# Side-chain substitutions in a nanobody against an alcohol dehydrogenase-like domain

The target was an alcohol dehydrogenase-like N-terminal domain-containing protein from Pseudomonadota, possibly represented here by a single domain.

Target sequence: MELRAEIEKTGSPDVIQLKPFTLEAPGPGQVLVRHKAIGVNYTDVYYRNGTYPQASLPGKLGHEAAGVVEAIGQGVSNVKEGDRVAYVVASPGCYSTARIISADVLLKNST

The binder was a 126-residue nanobody with this starting sequence: QVQLVESGGGLVQPGGSLRLSCAASGSTYFLYGRGWYRQAPGKQRELVAHITSNGITDYADSVKGRFTISRDNAKNTVYLQMNSLKPEDTAVYYCNERGFSFSSSRGVLRISDYSWGQGTQVTVSS

Structure prediction before any mutation:
């Protein structure tokens, strides 16, 4: 079961809802990252409380995460399944159990 | 770490009902997903029903309208009410959980590994 944090409106921490969601297989140039740790930043609070506008509702949270590559799409050569990775992206959605993202944003960690 | 104990399994005739319970103890989570999975002999484990800490539910198509997942916050327990049981519902039913925990000192949300119960047998047979 894949889970992510969503908000239906901005406000206090009580607006955060953990919801099931479906991930598809990663497309060309993409990877599926199984998250282990999610970076929590002050900007996440600003998106939650409405200080920064949400692009759409329901909104997502989180811009950085670390985890393990679980699947790779066609043309991905910089990482492989099982690699430990971290990344930072502009689009919210890292408050989740897993995410599909571009292989280009990944930083590969040693064991 | 959360510890999960299932109960309520047994033998029931087709068309009958059972209620499964999944009690959680130990290090529990404010944000979590808890689900019922089942595994029949020779088959892969499959999702039956899932509920989040916020009460948002999800069901496998094969059980929609017959099974209801619910929770009791005071008891830290999740229930599966199984009605109109069929022989194909025969399986070992497992409860699992995955939680999110916040480390304020590190500014990090950690995602737990899955915690699994030991399972409870449900047998639907005349």
């Amino acid at each position: 079961m894949e889970l992510r944090a969503e908000i239906e409106k901005t406000g206090s921490p009580d607006v955060i809802q953990l919801k099931p969601f479906t991930l598809e297989a990663p497309g060309p140039g993409q990877v599926l990252v199984r998250h282990k740790a999610i970076g929590v930043n002050y900007t996440d609070v600003y998106y939650r409380n409405g200080t920064y506008p949400q692009a759409s509702l329901p909104g997502k949270l989180g811009h950085e995460a670390a985890g393990v590559v679980e699947a790779i799409g066609q043309g991905v050569s910089n990482v492989k399944e099982g690699d430990r990775v971290a990344y930072v992206v502009a689009s919210p959605g890292c408050y989740s159990t897993a995410r599909i993202i571009s292989a280009d944003v990944l930083l590969k960690n040693s064991t | 770490q959360v510890q999960l104990v299932e109960s309520g399994g047994g033998l029931v005739q087709p068309g009958g009902s059972l209620r499964l319970s999944c009690a959680a103890s130990g290090s529990t989570y404010f944000l979590y997903g808890r689900g019922w999975y089942r595994q029949a002999p020779g088959k892969q484990r499959e999702l039956v029903a899932h509920i989040t800490s916020n009460g948002i539910t999800d069901y496998a198509d094969s059980v929609k309208g017959r099974f209801t997942i619910s929770r009791d916050n005071a008891k830290n327990t999740v229930y599966l009410q199984m009605n109109s049981l069929k022989p194909e519902d025969t399986a070992v039913y497992y409860c699992n959980e995955r939680g999110f925990s916040f480390s304020s000192s590190r500014g990090v949300l950690r995602i737990s590994d899955y915690s699994w119960g030991q399972g409870t047998q449900v047998t639907v047979s005349s």

The site comprised the target's N-terminus (M1 to L3), two largely strand segments (I16 to P20 and R34 to V40), and a loop (Y95 to T97). The nanobody's CDR2 loop lay against the first segment, while CDR3 ran along the second through backbone hydrogen bonds. Numbering is sequential along each chain and follows no antibody scheme. All structures and binding effects were computed, not measured. Each mutant was made from, and compared with, the best design so far, called the parent.

## L109Q

With L109Q, the binder's engagement with the target was predicted to be severely impaired. L109 had rested against target I38 and Y95, with a backbone hydrogen bond to I38. The mutant could not be placed reliably, suggesting that a polar amide suited this hydrophobic patch poorly.

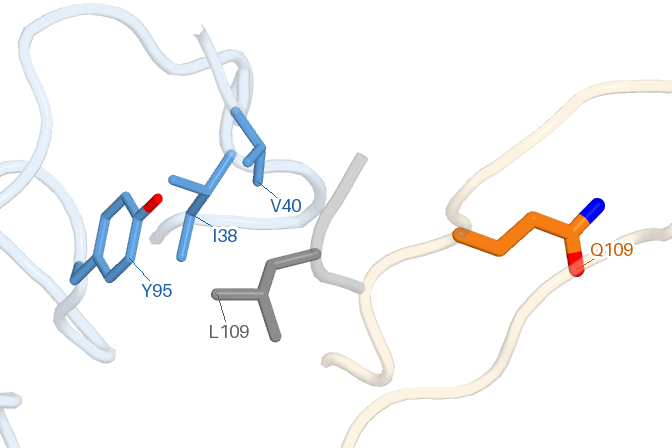
L109Q laid onto the parent's pose, with the old side chain gray, the new one orange, and target I38, V40 and Y95 blue. Here and below, any dashes link polar atoms that lie close in one sampled model; the description keeps to bonds found in a majority of the models.

## L109I

The L109I mutant's predicted affinity was higher than the parent's. Isoleucine kept leucine's contacts and also reached target V40; elsewhere, binder L31 gained contact with target L18. Branching closer to the backbone may have fitted the same hydrophobic bulk more snugly. This mutant became the parent.

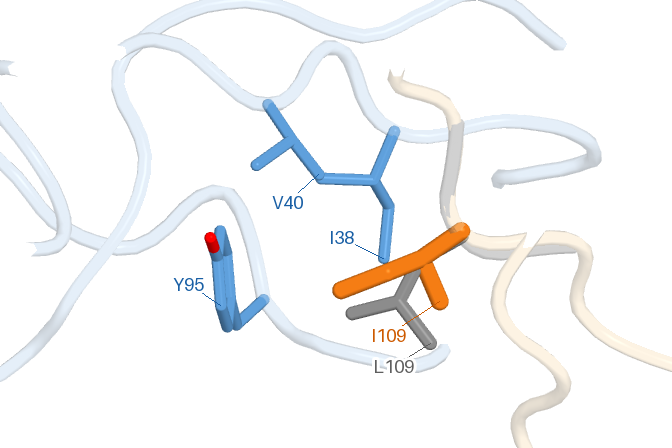
L109I with target I38, V40 and Y95.

## H50F and I56E

The computed outcome of H50F with I56E was a large loss of binding. H50 had touched target M1 and L3, and I56 had lain against target K19, but no dependable pose emerged for the mutant. Phenylalanine may have crowded the N-terminus, or glutamate may have sacrificed nonpolar packing; the two effects could not be separated.

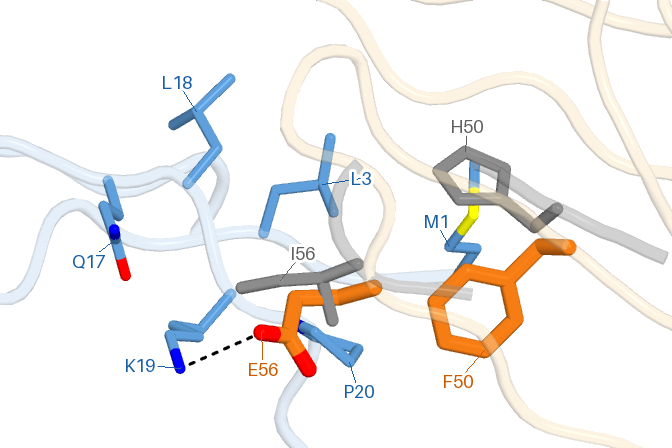
H50F and I56E with target M1, L3, Q17, L18, K19 and P20.

## I56F and D113T

Modelled with the target, the mutant carrying I56F and D113T appeared a much weaker binder. Its position on the target was uncertain. Threonine could not reproduce the salt bridge from D113 to target K36, and phenylalanine added bulk where I56 had met target K19. Either could have been responsible.

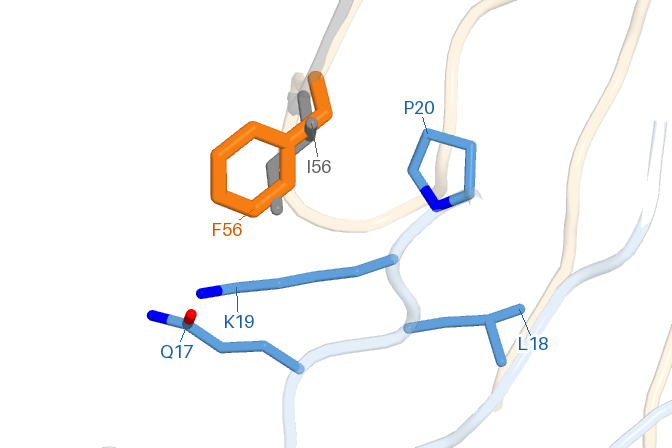
I56F with target Q17, L18, K19 and P20.

## R98W

The R98W mutant was predicted to bind far less strongly. R98 had contacted target T97 while sitting near the similarly charged target R34. Removing that repulsion might have helped, but the mutant had no convincing placement, perhaps because a rigid indole could not fit where flexible arginine had.

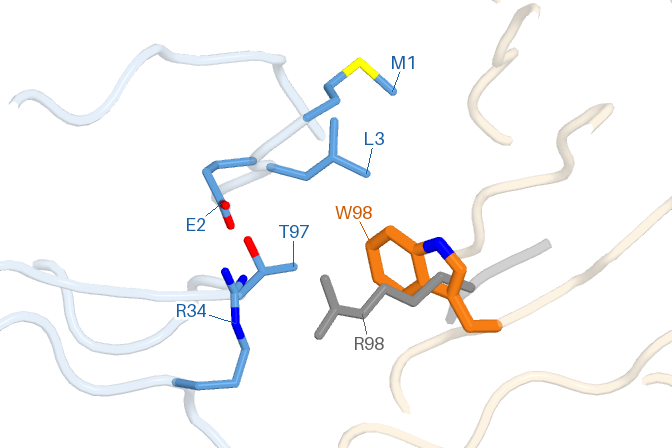
R98W with target M1, E2, L3, R34 and T97.

## D113Y

Once the binder took on D113Y, its engagement was expected to be greatly impaired. Tyrosine removed the negative charge that had paired with target K36, and no reliable complex emerged. The salt bridge probably mattered, although the ring's size could also have hurt.

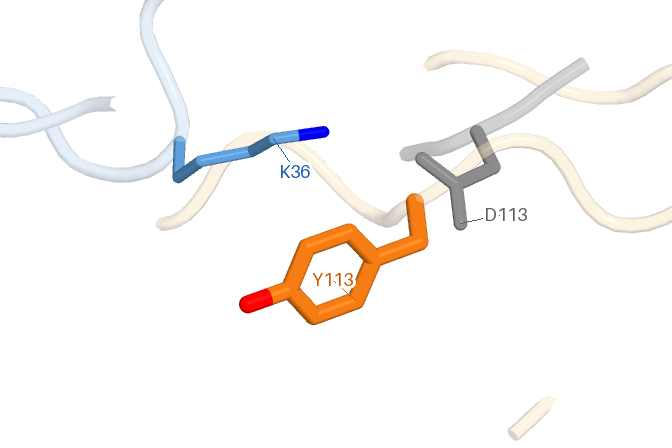
D113Y with target K36.

## F102M

The F102M mutant's computed affinity seemed about the same as the parent's. F102 had touched target V40, whereas methionine made no consistent target contact, and binder F100 gained contact with target Y95. The ring at 102 apparently contributed little, or its loss was offset. The parent was retained.

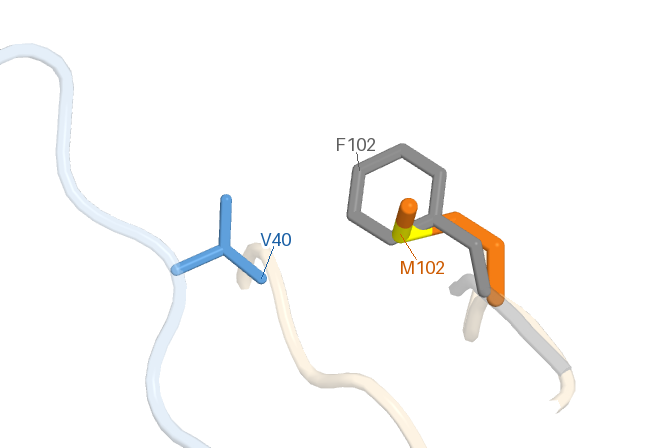
F102M with target V40.

## N54D

The predicted outcome of N54D was a loss of binding. N54 had hydrogen-bonded to the backbone of target I16 and L18 and rested against Q17. Aspartate kept only the Q17 contact, plausibly because it lacks the amide hydrogens that asparagine can donate to backbone carbonyls. A new salt bridge between binder R98 and target E2 evidently did not compensate.

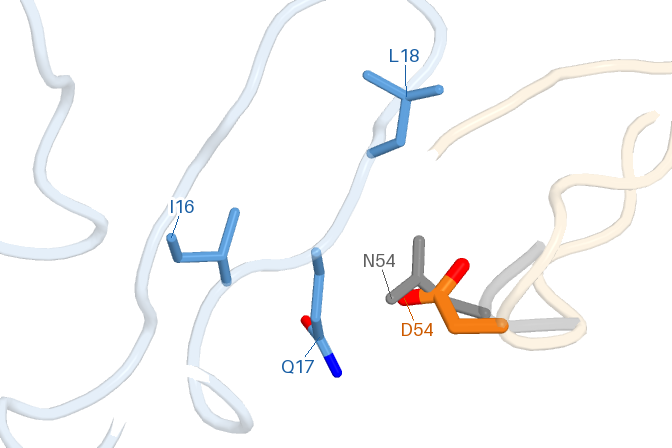
N54D with target I16, Q17 and L18.

## I111F

As modelled, the I111F mutant was a far weaker binder. I111 had nestled among target H35, I38 and T97, with a backbone hydrogen bond to K36. The mutant could not be positioned with confidence; the ring was probably too large for that space and may have disrupted the backbone pairing.

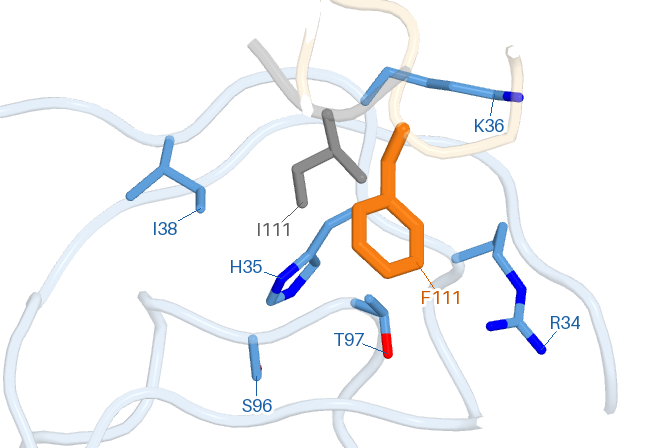
I111F laid onto the parent's pose, with target R34, H35, K36, I38, S96 and T97.

## V108L and I109W

The mutant combining V108L and I109W was expected to bind much less strongly. V108 had touched target A37, and I109 had covered target I38, V40 and Y95. Enlarging both left no trustworthy pose. Crowding along the target strand was a plausible cause, but neither substitution was tested alone.

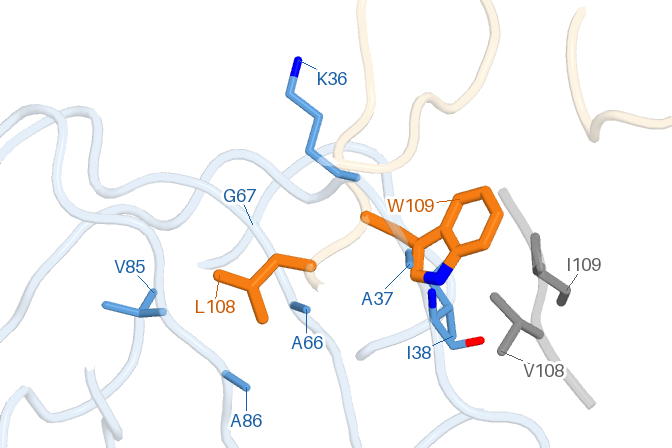
V108L and I109W laid onto the parent's pose, with target K36, A37, I38, A66, G67, V85 and A86.

## F100S

With F100S, predicted engagement with the target was sharply impaired. F100 had contacted target L18, I38, S96 and T97, linking both strand segments to the loop. Small, polar serine presumably left that central space unfilled, and the mutant had no well-defined binding mode.

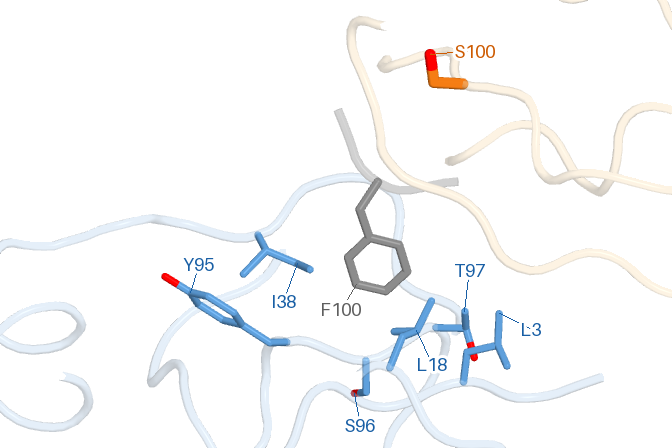
F100S laid onto the parent's pose, with target L3, L18, I38, Y95, S96 and T97.

## I109Y

The I109Y mutant's modelled affinity was far lower than the parent's. No credible arrangement replaced isoleucine's packing against target I38, V40 and Y95. Together with the earlier substitutions here, this suggested a need for a medium-sized aliphatic side chain, with little tolerance for polarity or aromatic bulk.

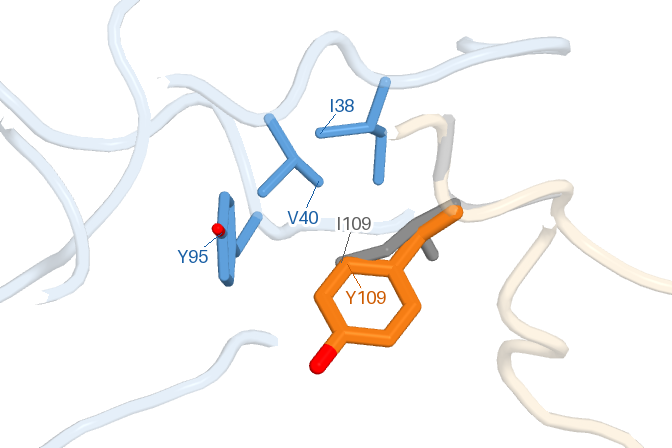
I109Y with target I38, V40 and Y95.

## H50V

The computed outcome of H50V was a gain in binding. Valine kept histidine's contact with target M1 and exchanged L3 for P20. Binder T52 and D58 also gained contact with target P20, and binder Y37 formed a hydrogen bond to the backbone of target M1, although binder L47 lost touch with that residue. The smaller, nonpolar side chain may have let this face settle closer. H50V joined L109I in the parent.

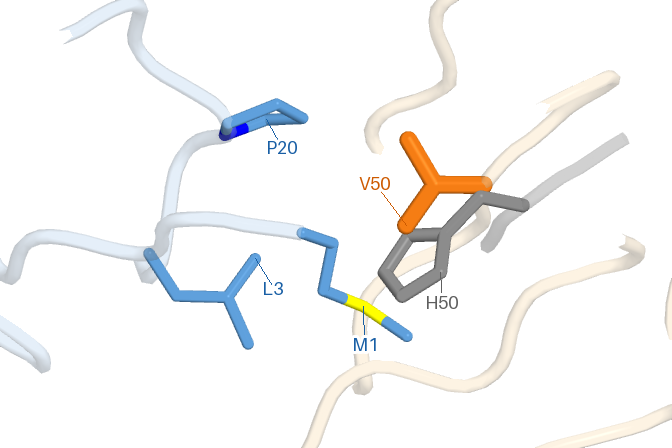
H50V with target M1, L3 and P20.

## F100D

Modelled against the target, the F100D mutant appeared a much weaker binder. In this parent, F100 had touched target L18, I38, Y95, S96 and T97; with aspartate, the complex was poorly defined. As with serine, losing the ring was the likely problem, perhaps compounded by the cost of burying a charge.

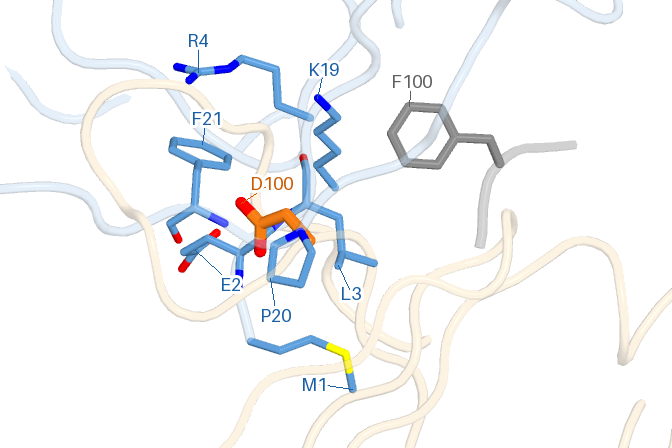
F100D laid onto the parent's pose, with target M1, E2, L3, R4, K19, P20 and F21.

## D113Y on the H50V parent

This D113Y mutant was predicted to bind far less strongly than its parent. It again lacked the charge to pair with target K36 and could not be placed reliably. The gain from H50V had apparently not made the aspartate dispensable.

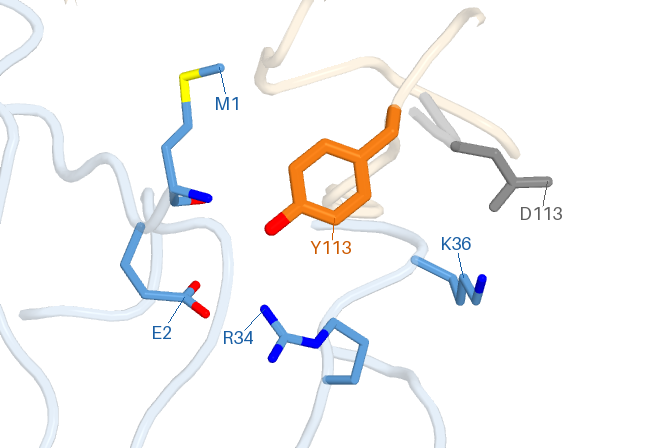
D113Y laid onto the parent's pose, with target M1, E2, R34 and K36.

## G107N and I111V

When the binder took on G107N and I111V, its predicted engagement was enhanced. N107 kept glycine's backbone hydrogen bond to target V40. V111 kept all of isoleucine's contacts and added packing against target K36. Elsewhere, binder Y37, L47 and N96 gained packing against target M1, while binder F100 lost contact with target I38. The smaller valine may have allowed a closer fit, but neither substitution could be credited alone. Both were carried forward.

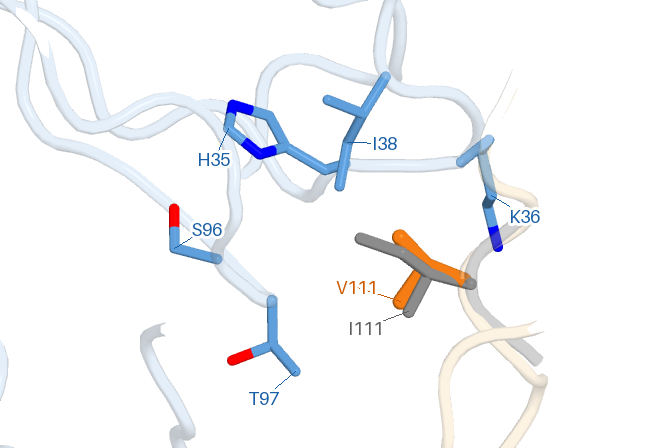
I111V with target H35, K36, I38, S96 and T97.

## R98W on the G107N and I111V parent

This R98W mutant's computed affinity was far lower than its parent's. R98 had touched target M1 and T97 near R34. Tryptophan touched target M1 and L3 but lost T97, and binder Y37 and N96 no longer packed against M1. The indole may have disturbed the fit around the N-terminus, outweighing any relief of charge repulsion.

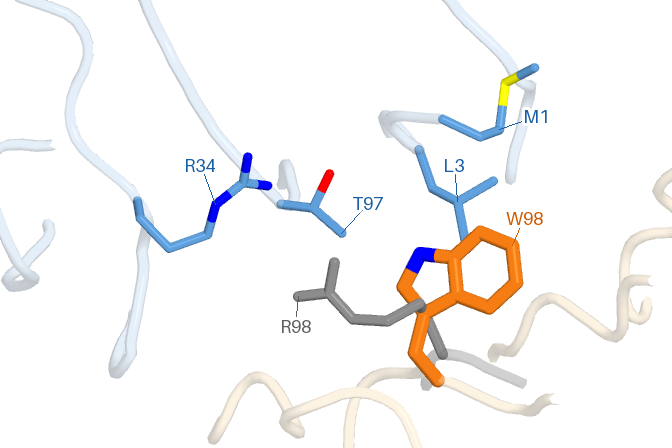
R98W with target M1, L3, R34 and T97.

## The resulting design

The best design overall carried H50V, G107N, L109I and I111V. It was predicted to bind far better than the starting nanobody, with a confidently modelled interface.

Final sequence: QVQLVESGGGLVQPGGSLRLSCAASGSTYFLYGRGWYRQAPGKQRELVAVITSNGITDYADSVKGRFTISRDNAKNTVYLQMNSLKPEDTAVYYCNERGFSFSSSRNVIRVSDYSWGQGTQVTVSS

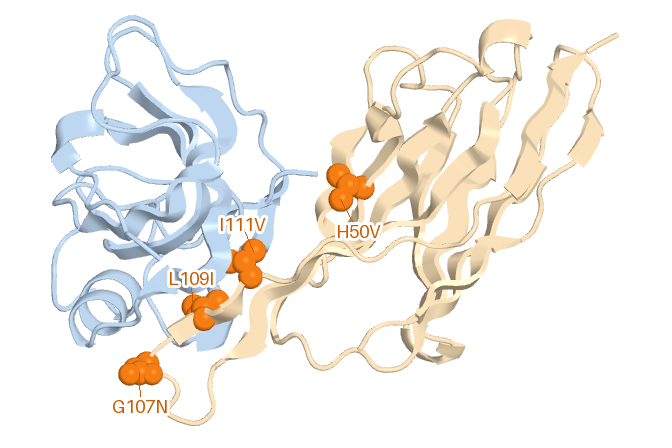
The final complex, with the target pale blue, the binder pale orange, and side chains that differ from the start as orange spheres.

## What this target wanted from a binder

The predictions favored a CDR3 whose backbone paired with target V40, I38 and K36 through binder positions 107, 109 and 111. Compact aliphatic side chains suited this stretch: isoleucine at 109, and isoleucine or valine at 111, the latter tested only alongside N107. Aromatic rings at 109 or 111, and glutamine at 109, were strongly disfavored.

Around that stretch, the predictions favored keeping the hydrophobic ring of binder F100 at the center, the negative charge of D113 opposite target K36, and the amide of N54 against the target backbone at L18. Small polar or charged residues at 100, tyrosine at 113 and aspartate at 54 were substitutions to avoid, whereas position 102 tolerated methionine. Binder I56 and V108 were changed only in pairs, so their individual needs remained unresolved.

Near target M1, the predictions favored small, nonpolar valine at binder position 50 and arginine over tryptophan at 98, despite the neighboring positive charge. Every mutant that introduced a larger aromatic side chain was predicted to bind much worse, suggesting that this site rewarded close fit over added bulk.